The starting design was a nanobody (VHH) directed at a lipocalin/cytosolic fatty-acid binding domain-containing protein from Protostomia.

Target sequence: MAAAFAGTWKLVESEKFDEYMKGCGVGLVTRTAANQLKPSQVISVDGDKITIKTLSTFKNTEVSFTLGQEFEETTADGRKMKTTYKMDGDKLVADLKPTKDGDTPSTYVREITPAGMTMTLTVKDVVCLRKYVKE

Starting nanobody: QVQLQESGGGLVQPGGSLRLSCAASGSIFRFDDMGWYRQAPGKQRELVAAISDDGNTFYADSVKGRFTISRDNAKNTVYLQMNSLKPEDTAVYYCTAEDHYLAIDYWGQGTQVTVSS

The two are predicted to dock like this:
Amino acid sequence: MAAAFAGTWKLVESEKFDEYMKGCGVGLVTRTAANQLKPSQVISVDGDKITIKTLSTFKNTEVSFTLGQEFEETTADGRKMKTTYKMDGDKLVADLKPTKDGDTPSTYVREITPAGMTMTLTVKDVVCLRKYVKE
Amino acid sequence: QVQLQESGGGLVQPGGSLRLSCAASGSIFRFDDMGWYRQAPGKQRELVAAISDDGNTFYADSVKGRFTISRDNAKNTVYLQMNSLKPEDTAVYYCTAEDHYLAIDYWGQGTQVTVSS
Repeated sequence: MAAAFAGTWKLVESEKFDEYMKGCGVGLVTRTAANQLKPSQVISVDGDKITIKTLSTFKNTEVSFTLGQEFEETTADGRKMKTTYKMDGDKLVADLKPTKDGDTPSTYVREITPAGMTMTLTVKDVVCLRKYVKE
Repeated sequence: QVQLQESGGGLVQPGGSLRLSCAASGSIFRFDDMGWYRQAPGKQRELVAAISDDGNTFYADSVKGRFTISRDNAKNTVYLQMNSLKPEDTAVYYCTAEDHYLAIDYWGQGTQVTVSS
């Protein structure tokens, strides 16, 4: 159920995020700053409509979407993506399709665990793991 | 061809101030994220401050409260105001700017800042 993702989540652990960002083509200034940030995600759920705000001192993003419906977003590093979120069992899965030649597709998987929320980010052969706790 | 040129470095006593400027030449296009790195002798280059195109900022812990980054998008210029300078701030300071669409990082040639009595 998507409602389980609702709340405010704070990043507490990150693995291979720099490698993930390199795989996405993110510039050095942005990657260096991003590796030092511990952003929060504020997730609101109203039926099949979800809003995800990612908040930090350097960059903020907000997306609002309906599950199963493709929408266009701009990532924090400026890539334009056509994104679809779906529930796969208890996991919230996003497929991000690039709109520009040379940009790479990626995938987000969020799942609730006893310790909090785990977000897995995948690009090419890089698997990045970021763990959040509920505030 | 886009080139970045730093200015405003020099010798200053501890507790003093300097203002670094970095101007672009050869381009009128607006940059995305801009920033300042520094490298002291024998040390790795470190990010000092960054500023997004919307004006949000990042600072390394070692400079928070003493340094202020700003930008003038009309002039494609980024600034670093450095106050309360310490000997450990001695380094070559490099400006950098990103073009996220072309996936290009631009770098200046560096300007020396020396904090010494």

All structures and effects on binding were computed, not measured, with each verdict reflecting how a structure prediction model rated the interface. Numbering is sequential along each chain, not an antibody scheme, and residues belong to the binder unless marked as the target's.

The nanobody sat against a helical stretch of the target. Framework residues Tyr37, Leu47 and Trp107 covered target Leu28, Thr32 and Ala33, while Glu98 and Asp105 of CDR3 hydrogen-bonded to the backbone there. CDR2 gathered around target Phe58, and Asp33 of CDR1 linked target Thr30 and Lys59. His100 and Tyr101 reached the target's loops at Asp77 and Lys100. Each candidate was built on, and compared with, the best design so far, called the reference.

## Candidate 1: position 52

Threonine in place of Ser52 in CDR2 was strongly disfavored by the calculation. Serine had rested against target Phe58, but the variant could not be placed with confidence. Crowding by the added methyl group is a possible cause.

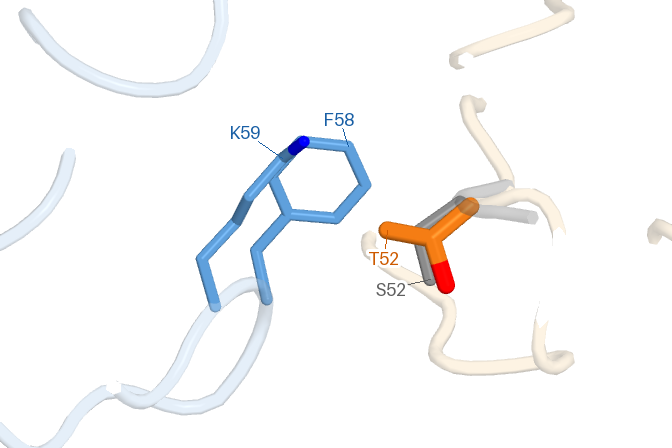
Threonine (orange) in place of Ser52 (gray) beside target Phe58 and Lys59 (blue), with the variant laid onto the earlier pose. These views use one predicted model apiece and draw its polar contacts as dashes; only those that persist from model to model count as bonds in the text.

## Candidate 2: position 100

Phenylalanine in place of His100 in CDR3 was a predicted gain and was carried forward. Histidine had touched target Asp77 and hydrogen-bonded to its backbone. Phenylalanine gave up that bond but lay against both target Asp77 and Gly78, and Glu98 added a bond to the backbone of target Leu28. A larger nonpolar ring may suit the flat surface that glycine exposes.

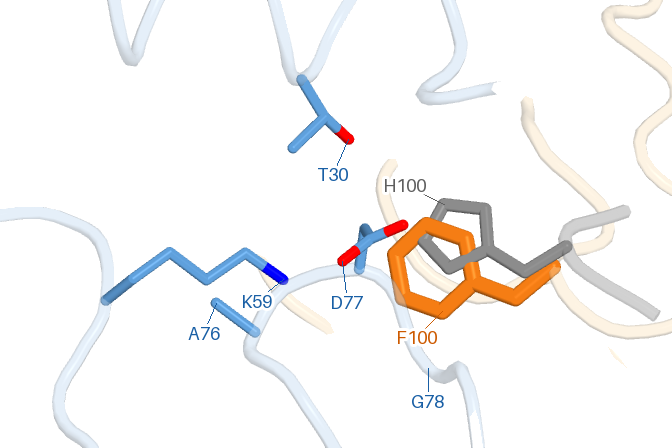
Phenylalanine in place of His100, with target Thr30, Lys59 and Ala76 to Gly78.

## Candidate 3: position 52

Threonine in place of Ser52, now on the new reference, was far inferior by the score. The side chain met target Val29 instead of target Phe58, while Asp33 lost touch with target Phe58 and Trp107 with target Leu28. The branched side chain apparently disturbed how the whole nanobody sat.

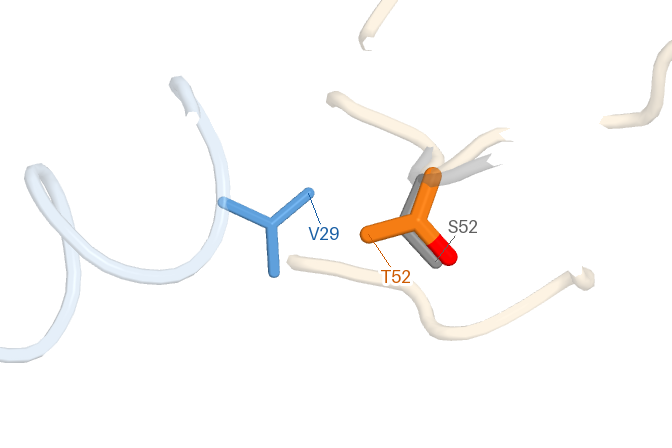
Threonine in place of Ser52 near target Val29, with the old binder laid onto the new pose.

## Candidate 4: positions 98 and 99

Aspartate in place of Glu98 and serine in place of Asp99, both in CDR3, were together predicted to be deleterious. The shorter acid kept glutamate's contacts with target Gly27 to Thr30, and position 99 had no steady partner before or after. However, Phe100 left target Asp77 and Gly78, and Tyr101 lost its bond to target Lys100. Despite some new packing on the helix, the shorter reach may have pulled CDR3 out of position, though neither substitution was tested alone.

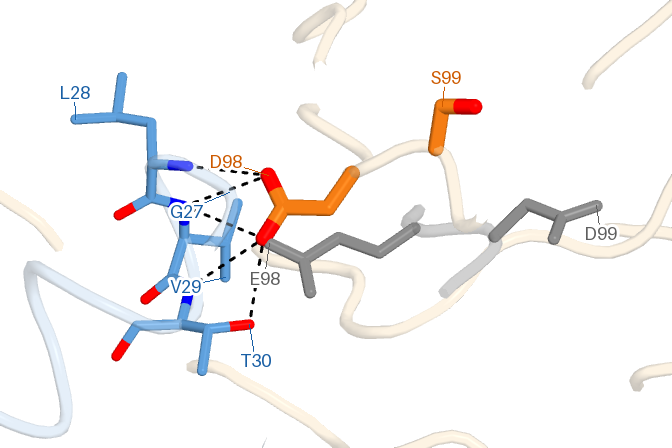
Aspartate in place of Glu98 and serine in place of Asp99, with target Gly27 to Thr30.

## Candidate 5: position 101

Threonine in place of Tyr101 in CDR3 brought a predicted loss. Both residues hydrogen-bonded to target Lys100 through their own backbone, so the contacts did not explain the difference.

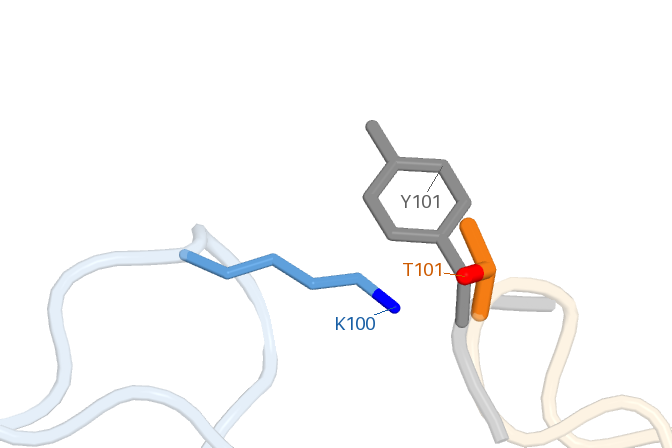
Threonine in place of Tyr101 beside target Lys100.

## Candidate 6: positions 99 and 103

Serine in place of Asp99 with lysine in place of Ala103 was superior by the score, and both CDR3 substitutions entered the reference. Alanine had made no steady contact, whereas lysine formed a salt bridge with target Asp103. Position 99 still had no partner, and Glu98 lost its bond to the backbone of target Leu28. The new charge pair is a plausible explanation, but its effect was not separated from that of Ser99.

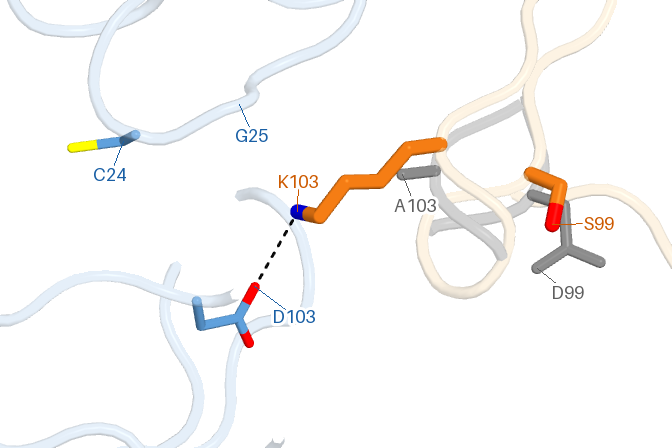
Lysine in place of Ala103 and serine in place of Asp99, with target Cys24, Gly25 and Asp103.

## Candidate 7: positions 33 and 98

Histidine in place of Asp33 in CDR1, with glutamine in place of Glu98 in CDR3, gave a large predicted loss. Both still hydrogen-bonded to target Thr30, but histidine lacked the salt bridge to target Lys59, and glutamine lacked the bonds to the backbone of target Gly27 and Thr30. Carboxylates suit both a lysine and the exposed amides at the start of a helix, so either missing charge could have mattered.

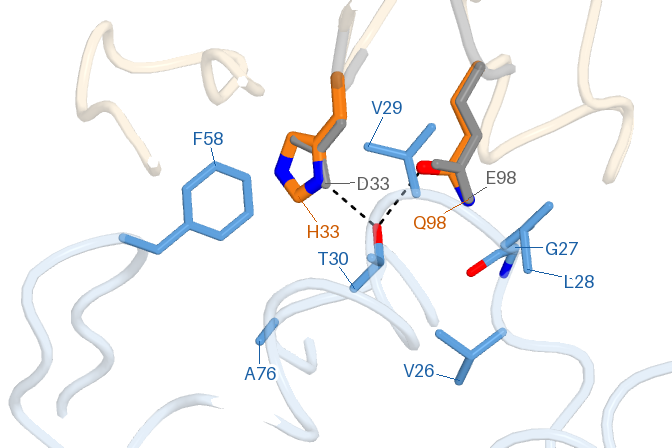
Glutamine in place of Glu98 and histidine in place of Asp33, with target Val26 to Thr30, Phe58 and Ala76.

## Candidate 8: positions 33 and 100

Asparagine in place of Asp33 and threonine in place of Phe100 were heavily disfavored by the calculation. The neutral amide kept the bond to target Thr30 but lost the contacts with target Phe58 and Lys59. Threonine only grazed target Asp77, where the ring had covered it and its neighbor. Lost charge and lost surface may both have contributed.

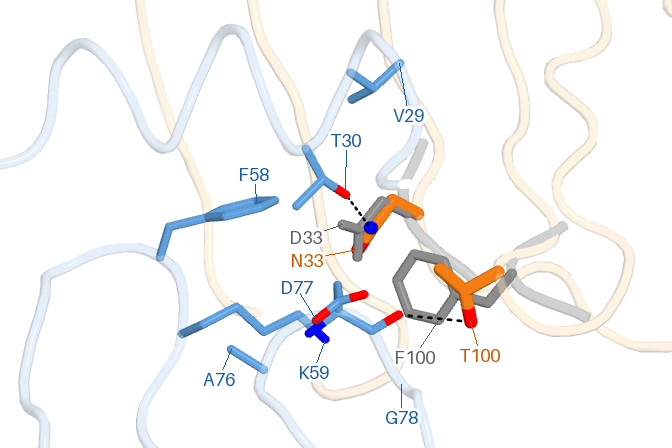
Asparagine in place of Asp33 and threonine in place of Phe100, with target Thr30, Phe58, Lys59, Asp77 and Gly78.

## Candidate 9: position 58

With threonine in place of the binder's Phe58 in CDR2, the design was inferior by the score. The ring had spanned target Ala33, Gln36, Leu37 and Phe58, while threonine reached only target Ala33 and Phe58. Ser52 gained packing and Asp53 gained a salt bridge to target Lys59, but these apparently could not replace the ring's coverage of the helix.

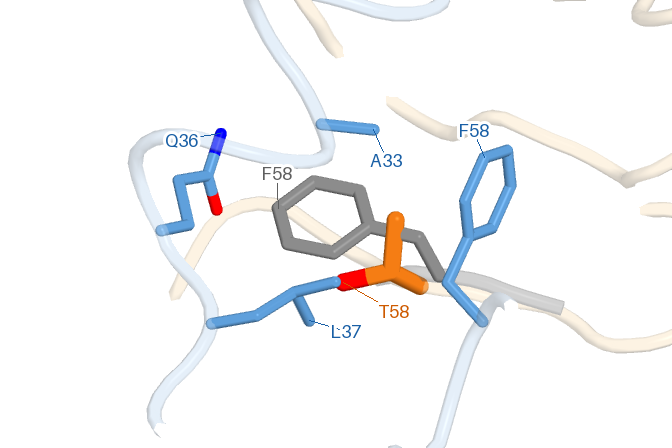
Threonine in place of binder Phe58, with target Ala33, Gln36, Leu37 and Phe58.

## Candidate 10: positions 56 and 57

Tyrosine in place of Asn56 and glutamate in place of Thr57, both in CDR2, were predicted to be strongly deleterious. Asparagine had leaned on target Phe58, whereas tyrosine merely brushed target Val29. Glutamate lost threonine's light contact with target Thr57 and Phe58, and a Glu98 bond moved from the backbone of target Thr30 to that of target Leu28. The added bulk or charge may have shifted the binder.

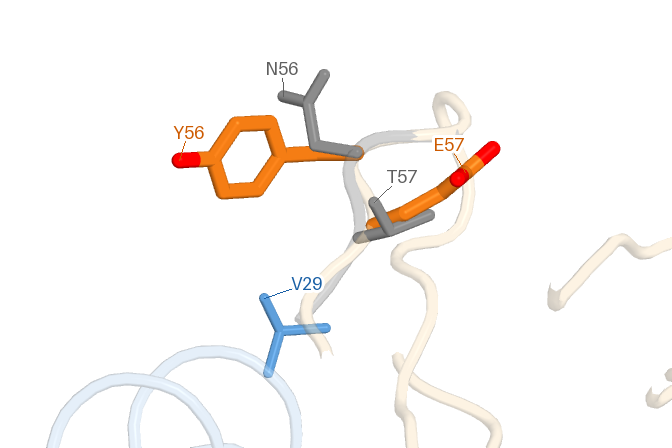
Tyrosine in place of Asn56 and glutamate in place of Thr57, with target Val29 and the old binder laid onto the new pose.

## Candidate 11: position 33

Tyrosine in place of Asp33 produced a large predicted loss. The ring still touched target Phe58, but the hydrogen bond to target Thr30 and the salt bridge to target Lys59 were gone. Every replacement tried here had lost that bridge, which suggested a need for a small acid.

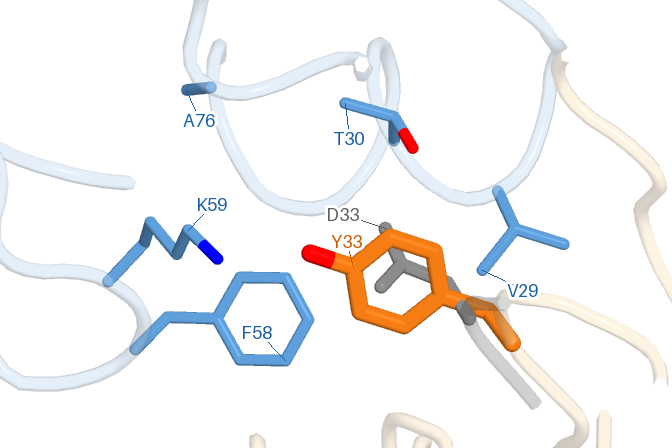
Tyrosine in place of Asp33, with target Val29, Thr30, Phe58, Lys59 and Ala76.

## Candidate 12: positions 100 and 105

Serine in place of Phe100 and asparagine in place of Asp105, both in CDR3, left the design far inferior by the score. Serine scarcely reached target Asp77 and missed target Gly78, while asparagine preserved the bond to the backbone of target Leu28. New bonds from Asn56 and Glu98 to the target backbone did not compensate. The contacts pointed toward the missing ring, but the lost charge could also have counted.

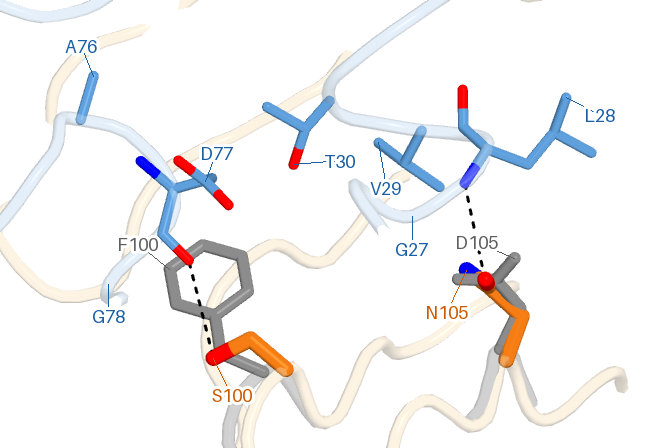
Serine in place of Phe100 and asparagine in place of Asp105, with target Gly27 to Thr30 and Ala76 to Gly78.

## Candidate 13: position 57

Leucine in place of the binder's Thr57 was disfavored by the calculation. Both side chains only skimmed target Thr57 and Phe58, and Tyr37 and Asp105 even gained packing on the helix. The contacts offered no clear reason for the result.

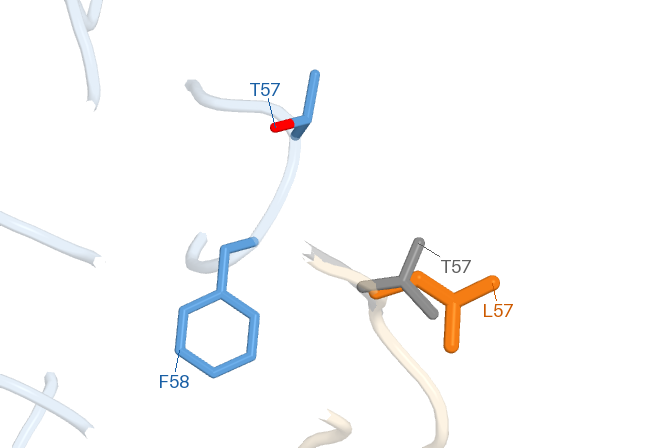
Leucine in place of binder Thr57 beside target Thr57 and Phe58.

## Candidate 14: position 56

Glycine in place of Asn56 was predicted to be beneficial, and this candidate became the reference. Asparagine's packing against target Phe58 gave way to faint contact with target Thr57 and Phe58. Meanwhile, Ser52 settled against target Phe58 and Lys59 and hydrogen-bonded to the backbone of the former. Glycine's small size and flexible backbone probably let CDR2 fit more closely to this strand.

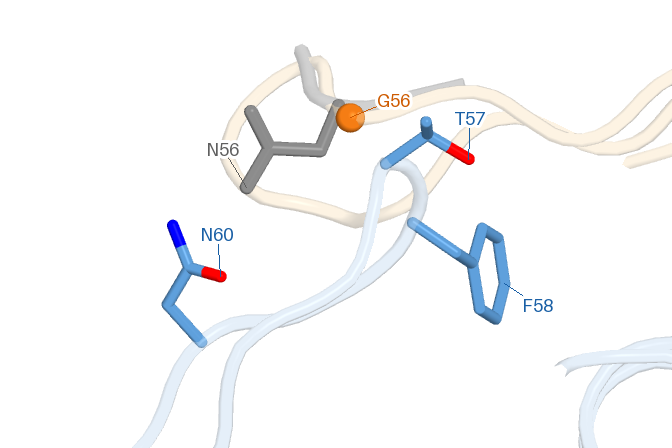
Glycine in place of Asn56, with target Thr57, Phe58 and Asn60.

## Candidate 15: positions 52 and 105

Lysine in place of Ser52, combined with asparagine in place of Asp105, was a large predicted loss. Lysine still touched target Phe58 and Lys59 but lacked serine's hydrogen bond. Asparagine lost the bond to the backbone of target Leu28 and only grazed the helix. Asp33 also lost its salt bridge. A long cation beside target Lys59 could have disrupted that pairing, although the two substitutions were not separated.

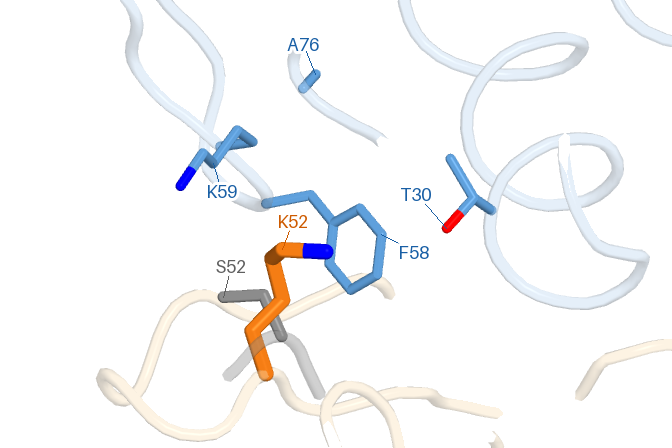
Lysine in place of Ser52, with target Thr30, Phe58, Lys59 and Ala76.

## Candidate 16: positions 35 and 56

Asparagine in place of Gly35 in CDR1 and alanine in place of Gly56 in CDR2 were strongly disfavored by the calculation. Gly35 had lightly touched target Val29, and Gly56 target Thr57 and Phe58. No reliable binding arrangement emerged for the variant, so lack of room at either site remained a conjecture.

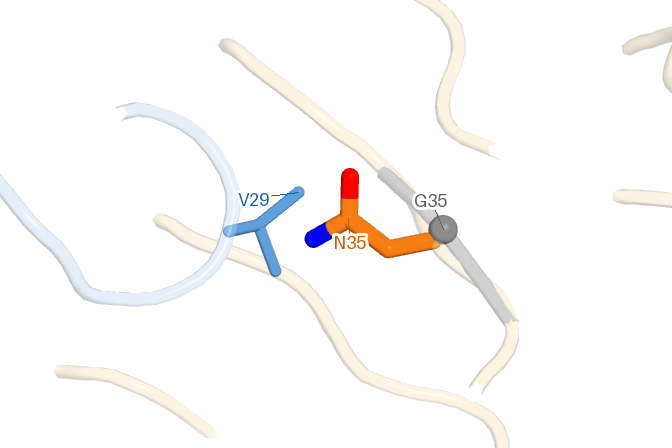
Asparagine in place of Gly35 near target Val29, with the variant laid onto the earlier pose.

## Candidate 17: position 103

Valine in place of Lys103 was inferior by the score. The salt bridge to target Asp103 was replaced by marginal contact with target Gly25 and Lys100. This single substitution supported the inference that a long, positive side chain was useful here in its own right.

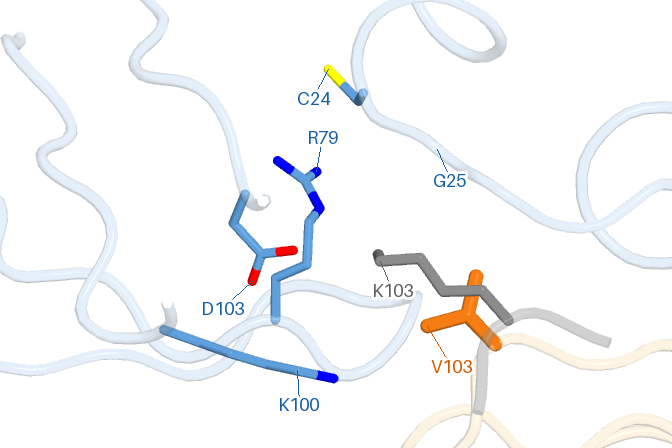
Valine in place of Lys103, with target Cys24, Gly25, Arg79, Lys100 and Asp103.

## Candidate 18: positions 98 and 101

Aspartate in place of Glu98 together with aspartate in place of Tyr101 was predicted to be neutral, and the reference was kept. Asp98 retained a bond to target Thr30 but lost glutamate's packing and its bonds to the helix backbone. Asp101 kept its backbone bond to target Lys100 and traded packing for a salt bridge with that residue. A loss at one site may have offset a gain at the other.

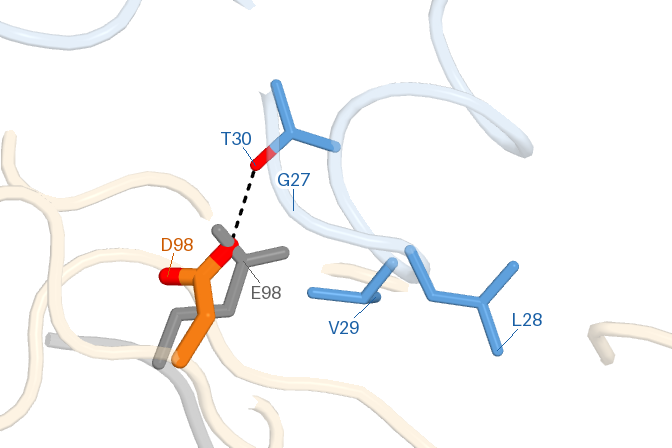
Aspartate in place of Glu98, with target Gly27 to Thr30.

## The resulting design

Candidate 14 was the best overall, far superior to the start by the score and with a confidently predicted interface. It carried glycine in place of Asn56, serine in place of Asp99, phenylalanine in place of His100 and lysine in place of Ala103.

Final nanobody: QVQLQESGGGLVQPGGSLRLSCAASGSIFRFDDMGWYRQAPGKQRELVAAISDDGGTFYADSVKGRFTISRDNAKNTVYLQMNSLKPEDTAVYYCTAESFYLKIDYWGQGTQVTVSS

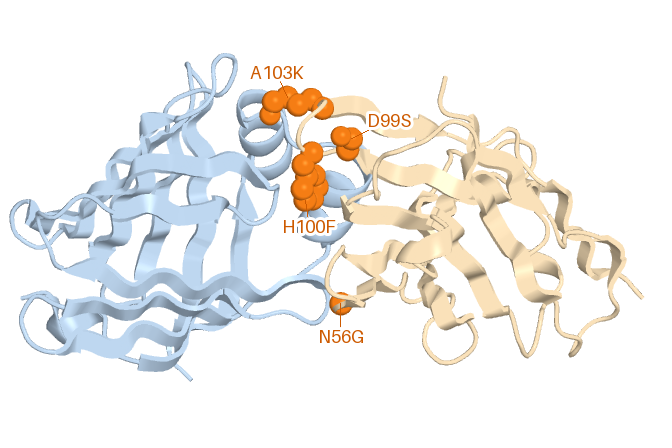
The whole final complex, with the target pale blue, the binder pale orange and the side chains that differ from the start as orange spheres.

## What the predictions favored

Along the target's helix, the predictions favored acids framed by hydrophobic packing. Asp33 joined target Thr30 and Lys59 and had the clearest support. Glu98 and Asp105 bonded to the helix backbone, though each was changed only alongside another residue. The binder's Phe58 supplied a broad aromatic surface, and Tyr37, Leu47, Thr96 and Trp107 added contacts that were never varied.

Beside target Phe58 and Lys59, small CDR2 residues were preferred: serine at 52 and glycine at 56. In that arrangement Asp53 also paired with target Lys59, and the binder's Thr57 bonded to the target backbone. At the target's loops, the preferences were phenylalanine at 100 over target Asp77 and Gly78, lysine at 103 opposite target Asp103, and tyrosine over threonine at 101.

The calculations argued against branching or bulk at 52, leucine at 57, removing the acid at 33, and shrinking the binder's ring at 58. On the less direct evidence of paired substitutions, they also discouraged small polar residues at 100, neutral amides at 98 or 105, and larger side chains at 35 or 56.